# Fitting a Minibinder to a Nonpolar, Positively Charged Helix

The amino-terminal helix of this acyltransferase from Alphaproteobacteria mixes nonpolar side chains with arginine and lysine. A binder must cover the greasy surface without stripping water from charges it cannot pair. All structures and binding outcomes here are computed, not measured.

Target sequence: MVPRLALAVARRLRNAIATQIHKATVNRVGTGTKIFHSVFFIEPKKVEIGKNCLIWHGIAVDAEGPAGLLRIGDGAQINPNVTLDLTGHLEIGDNALISENSFLYTHDHGLDPRSEPTAYNKTIGKNSWIGMRSIILPRCQKIGESAVVGAGSVVVKDVPDGAIVAGSPARIVGWKDGFGPKAAASS

Starting 67-residue minibinder: KALTKDDIDDFIRDLEDIVKVVRHFFKIKRSGLSEDKKEKRLSNVIDKFEYNPGESFDFDDDDDDDD

Modelled complex:
Amino acid sequence: MVPRLALAVARRLRNAIATQIHKATVNRVGTGTKIFHSVFFIEPKKVEIGKNCLIWHGIAVDAEGPAGLLRIGDGAQINPNVTLDLTGHLEIGDNALISENSFLYTHDHGLDPRSEPTAYNKTIGKNSWIGMRSIILPRCQKIGESAVVGAGSVVVKDVPDGAIVAGSPARIVGWKDGFGPKAAASS
Amino acid sequence: KALTKDDIDDFIRDLEDIVKVVRHFFKIKRSGLSEDKKEKRLSNVIDKFEYNPGESFDFDDDDDDDD
């Protein structure tokens, strides 16, 4: 038990130190936000993070060429080993949850991998949930508010507010209460 | 850029939580509980600490209880 405690203490201390380093280098970090070890920002001065966020370890924010802006709202959580492509601008709304090992892309090369990248801006809506190991492709420029992306999905186009999508390519499999075509038809 | 007072206070709070967990761990380890009860309680303390990285811990509330 004592060796387990020692490792847990070491991790907590490493994470507390990492949070302070990021608060000193990132353009804005709100009160109560934790940013754990092994988080990398290619251009920290282009990053703004709100209050009470939890940014887990192993998150990489990288870009092809000059980085766009990264804005993360309040209460967001980004789980371990998420990749954020900041070639375009990326906005992550309040209370969004991005589950581990997911990839959010903001550029592509079309059909020629040697060509100059095309940047796309992306918004992840407030209260949305991106399930683990999902890939959000660059032409998906909006994950709607309260939307759910099922684990392991490949999302190729915009997801409406409150839609539940899954699969590769992802398609709508349901709606959260108060959303969807039935909600729009009721007055 | 310079850290704010709130940033420094949050860091101190993280350190205080670490000290609280270590104190509580050894309080259990030194207790008169059976070895089975000790192992269960020690494992729960570590599990809480490992899996809830944003939580504060207050072990003073554990004084009433089960036994």

Two binder helices lie against the target helix, and the loop after them reaches neighboring target loops. Each mutant is made from, and compared with, the working design, the best binder so far.

## 1. Lys1 to Arg

Lys1 to Arg is predicted to be roughly affinity-neutral. Either residue at the binder's tip hydrogen-bonds to the backbone of target Lys23 and Ala24. Arginine adds a bond to the backbone of target Val29 but gives up packing on Ala24, apparently an even trade. The starting design stays.

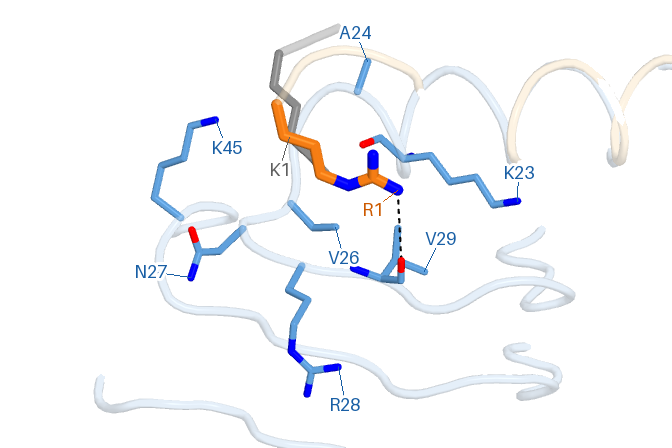
Lys1 to Arg, with the old side chain gray, the new one orange, and target residues including Lys23, Ala24 and Val29 blue. Each close-up shows one of several predicted models, with close polar atoms joined by dashes; a bond that most other predictions lack is treated as absent in the text.

## 2. Arg41 to Leu

The model suggests that Arg41 to Leu leaves affinity about where it was. Neither side chain at this second-helix position holds a contact with the target, although binder Ile46 now touches target Met1. The substitution is set aside.

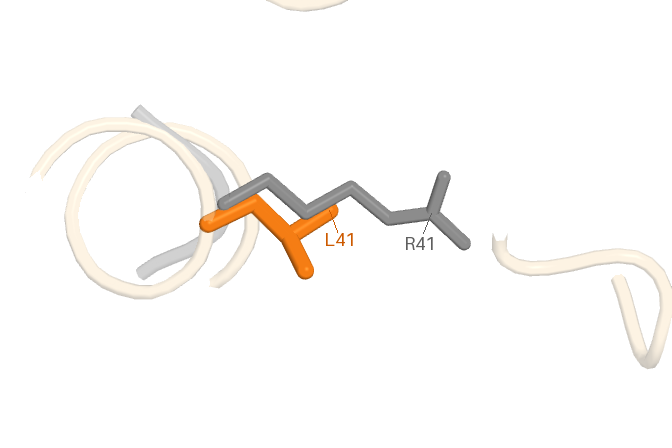
Arg41 to Leu, with no target residue near enough to draw.

## 3. Asn52 to His

If Asn52 to His is made, predicted binding is better. The binder loop releases its backbone hydrogen bonds from positions 52 and 53 to target Arg12, which now forms salt bridges with binder Asp14 and Asp17. Histidine only grazes target Trp56 and Gln77, so the benefit may be indirect, with the arginine gaining charged partners. This mutant becomes the working design.

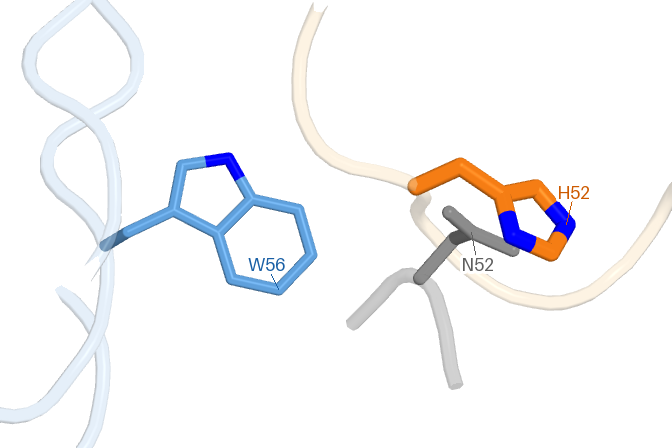
Asn52 to His near target Trp56, with the old binder laid onto the new pose.

## 4. Asp17 to Asn, Ile18 to Val, Glu55 to Leu

All told, the mutant with Asp17 to Asn, Ile18 to Val and Glu55 to Leu is predicted to bind far more weakly. Both first-helix salt bridges to target Arg12 disappear. The shorter valine keeps target Val9 but loses Arg12 and Leu13, while the loop leucine merely brushes Arg12. Lost charge pairing and thinner packing may both contribute, and the set is rejected.

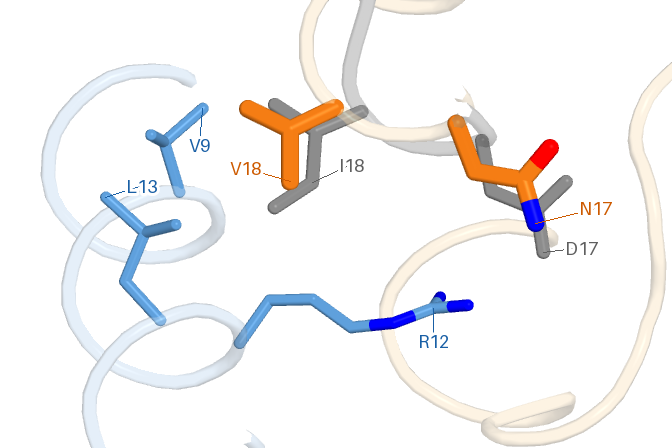
Ile18 to Val and Asp17 to Asn beside target Val9, Arg12 and Leu13.

## 5. Phe25 to Ile

In the modelled complex, Phe25 to Ile is strongly affinity-reducing. From the first helix, phenylalanine covers target Met1, Val2 and Leu5, whereas isoleucine reaches only Leu5. Binder Phe26 also leaves target Val2, and the salt bridges to target Arg12 break. Nonpolar character alone seems insufficient here, so the broad ring stays.

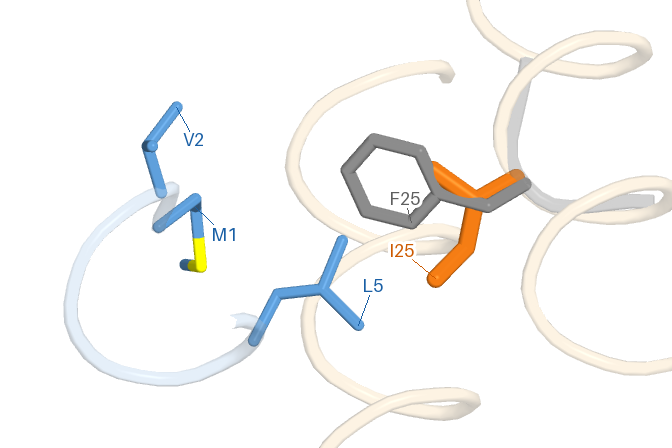
Phe25 to Ile beside target Met1, Val2 and Leu5.

## 6. Phe11 to Ser

The model suggests that Phe11 to Ser leaves affinity lower than before. This first-helix ring rests on target Ala16 and Gln20. Serine offers a hydrogen bond to Gln20, which probably cannot repay the lost burial because water competes for such bonds. Phe11 is retained.

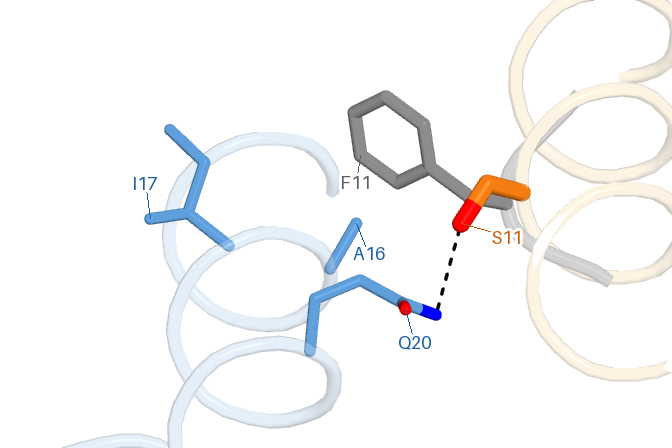
Phe11 to Ser beside target Ala16, Ile17 and Gln20.

## 7. Asp47 to Glu, Glu50 to Arg, Pro53 to Tyr

With Asp47 to Glu, Glu50 to Arg and Pro53 to Tyr, binding is expected to be poorer. Position 47, in the second helix, loses its salt bridge to target Arg4. In the loop, position 50 now confronts its former partner, target Arg11, with a like charge. Tyrosine spreads over target Arg12, Lys34, Phe36 and Trp56, but the electrostatic losses plausibly outweigh this. None is kept.

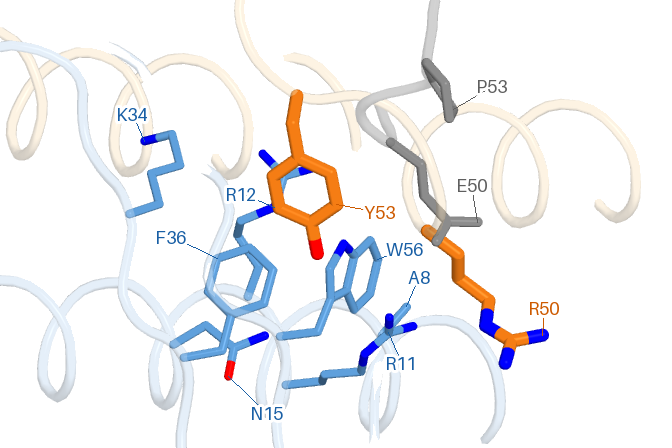
Pro53 to Tyr and Glu50 to Arg near target Arg11, Arg12, Phe36 and Trp56, with the old binder superimposed.

## 8. Lys29 to Met

Overall, the Lys29 to Met mutant is predicted to bind much the same. Lysine lies against target Val2, while methionine scarcely reaches it, suggesting that this first-helix contact matters little. The working design is unchanged.

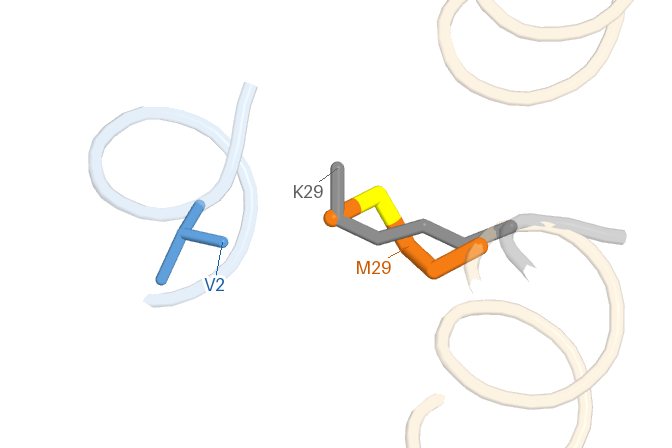
Lys29 to Met beside target Val2.

## 9. Lys1 to Arg, Arg41 to Leu, Glu55 to Gln

Combining Lys1 to Arg, Arg41 to Leu and Glu55 to Gln is computed to be affinity-enhancing. Arg1 keeps the hydrogen bonds to target Lys23 and Ala24, and Leu41 makes no lasting contact. Where Glu55 only skimmed target Trp129, binder Gln55 and Gly54 both form backbone hydrogen bonds to target Gln77. Better seating of the loop is a reasonable explanation, since the other two substitutions were neutral in the starting design, but Gln55 is untested alone. All three enter the working design.

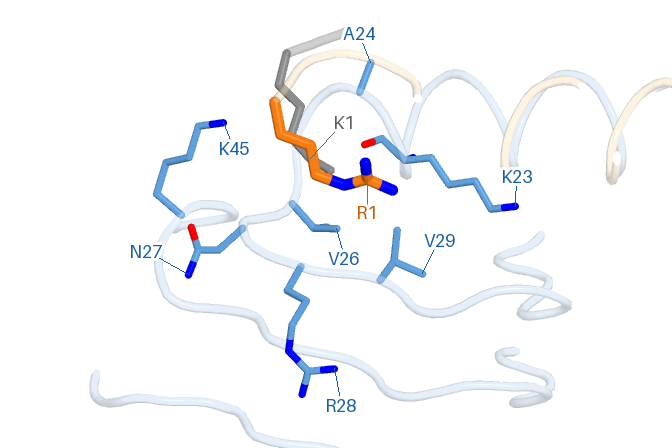
Lys1 to Arg near target Lys23, Ala24 and Asn27.

## 10. Phe25 to Tyr, Lys29 to Met, Tyr51 to Asn

The model suggests that Phe25 to Tyr, Lys29 to Met and Tyr51 to Asn leave affinity far lower. Tyr25 hydrogen-bonds to the backbone of target Met1 and Val2, but neither it nor Met29 packs against Val2. In the loop, Tyr51 had bonded to target Arg12 and covered Arg12, Phe36 and Trp56; asparagine does none of this. The Arg12 salt bridges also vanish. The damage may arise at either site, and the mutant is discarded.

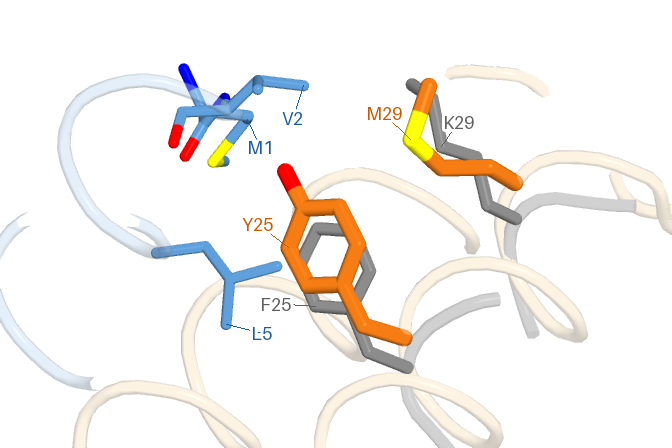
Phe25 to Tyr and Lys29 to Met beside target Met1, Val2 and Leu5.

## 11. His52 to Leu

If His52 to Leu is made, predicted binding is far poorer. As with asparagine, the backbone at position 52 bonds to target Arg12, and binder Asp14 and Asp17 lose their bridges to it. This supports the inference that histidine favors a loop arrangement that frees the arginine for the aspartates. His52 stays.

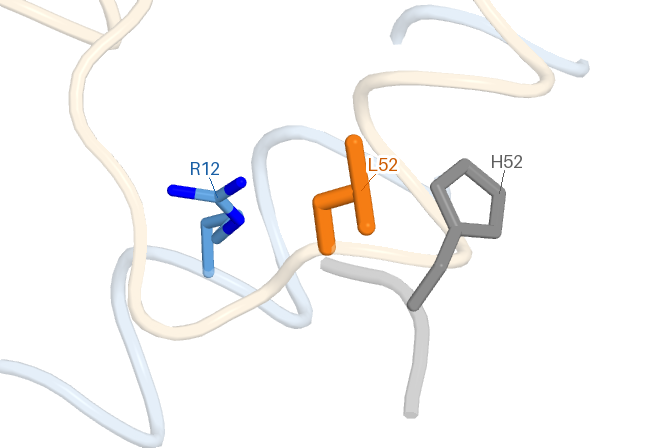
His52 to Leu near target Arg12, with the old binder superimposed.

## 12. Arg1 to Phe, Phe11 to Leu, Ile18 to Trp

All told, the mutant with Arg1 to Phe, Phe11 to Leu and Ile18 to Trp is modelled as binding far more weakly. Phe1 trades hydrogen bonds for packing on target Ala24, Leu11 loses steady contact, and Trp18 reaches target Ala16 instead of Val9. The binder shifts, and its Leu3 leaves target Lys23 and Ala24. The new shapes may fit the target helix poorly, though no single cause is isolated. All are dropped.

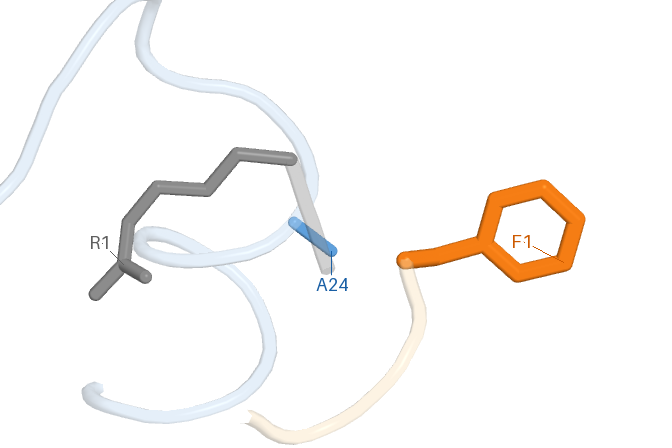
Arg1 to Phe near target Ala24, with the old binder superimposed.

## 13. His52 to Trp, Gly54 to Gln, Ser56 to Asn

Together, His52 to Trp, Gly54 to Gln and Ser56 to Asn are predicted to be affinity-reducing. The Trp52 backbone bonds to target Arg12, which loses both salt bridges and its hydrogen bond with binder Tyr51. Gln54 exchanges a bond to target Gln77 for packing on target Lys34, while position 56 remains out of contact. The pattern echoes Leu52, although the effects cannot be separated. The loop stays as it was.

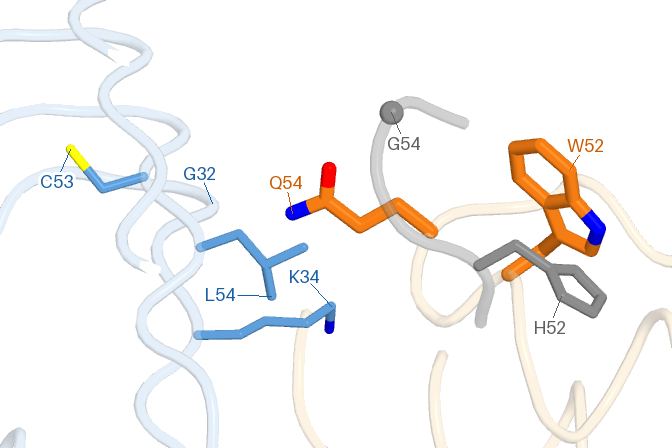
Gly54 to Gln and His52 to Trp near target Gly32, Lys34, Cys53 and Leu54, with the old binder superimposed.

## 14. Arg1 to Asp, Phe25 to Val, Tyr51 to Val

According to the model, Arg1 to Asp, Phe25 to Val and Tyr51 to Val leave affinity much lower. Asp1 swaps its hydrogen bonds for a salt bridge with target Lys45. Val25 reaches only target Leu5, and Val51 keeps target Phe36 and Trp56 but loses Arg12. The new ion pair presumably cannot offset two missing rings, and the mutant is rejected.

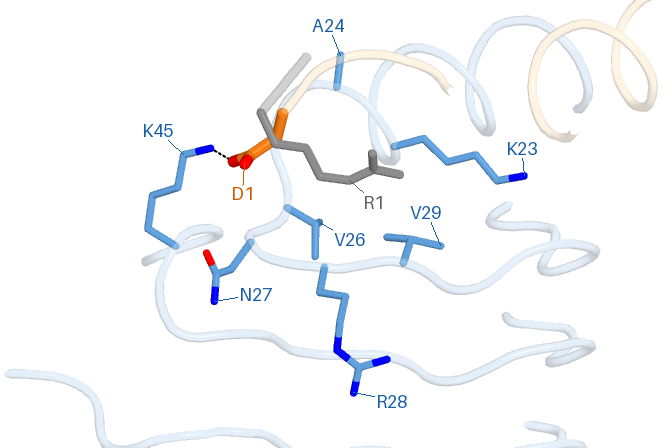
Arg1 to Asp near target Lys23, Ala24 and Lys45.

## 15. Phe25 to Trp, Glu39 to Gln, Phe49 to Tyr

With Phe25 to Trp, Glu39 to Gln and Phe49 to Tyr, binding is expected to be far poorer. Despite its size, tryptophan contacts only target Leu5, and binder Phe26 and Lys29 leave target Val2. In the second helix, position 39 loses a faint contact with target Met1, while Tyr49 keeps a backbone bond to target Arg12 but no longer packs on Ala8, Val9 or Arg12. Either enlarged ring may be a poor fit. None is carried forward.

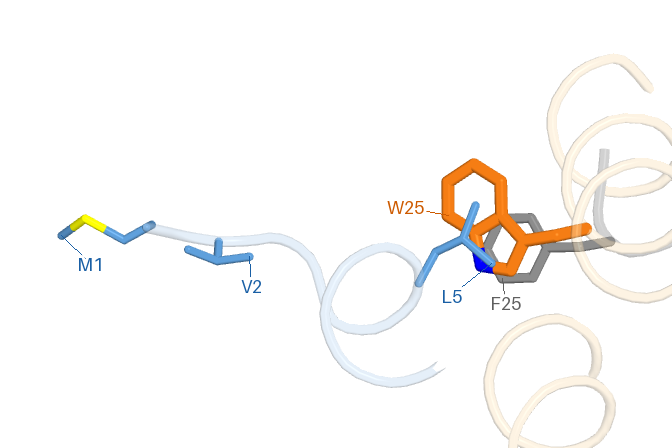
Phe25 to Trp beside target Met1, Val2 and Leu5.

## What the target asks of a binder

The best design is mutant 9, predicted to bind far better than the start. It carries Lys1 to Arg, Arg41 to Leu, Asn52 to His and Glu55 to Gln.

Final sequence: RALTKDDIDDFIRDLEDIVKVVRHFFKIKRSGLSEDKKEKLLSNVIDKFEYHPGQSFDFDDDDDDDD

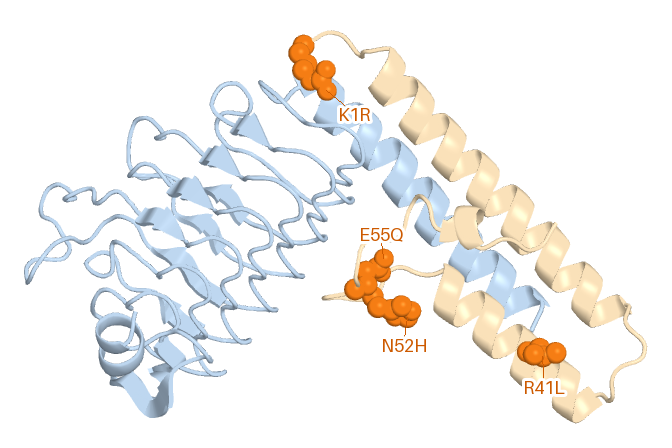
The final complex, with the target pale blue, the binder pale orange and the substituted side chains as orange spheres.

The predictions favor a close-fitting nonpolar face, built from binder Phe11, Ile18, Phe25 and Phe49, along the target helix. Single substitutions support phenylalanine at 11 and 25; the evidence at 18 and 49 comes from combined changes.

Around this face, they favor acids opposite the target's bases: binder Asp14 and Asp17 for target Arg12, binder Asp47 for target Arg4, and binder Glu50 for target Arg11. In the binder loop, the preferred arrangement has Tyr51 both packing and hydrogen-bonding, His52 apparently leaving target Arg12 to the aspartates, and Gly54 and Gln55 bonding to target Gln77.

Binder positions 29 and 41 tolerate the nonpolar replacements tried, and position 1 accepts lysine or arginine. The predictions argue against shrinking or enlarging the central nonpolar side chains, placing positive charge beside target Arg11, and making loop changes that separate target Arg12 from its acidic partners.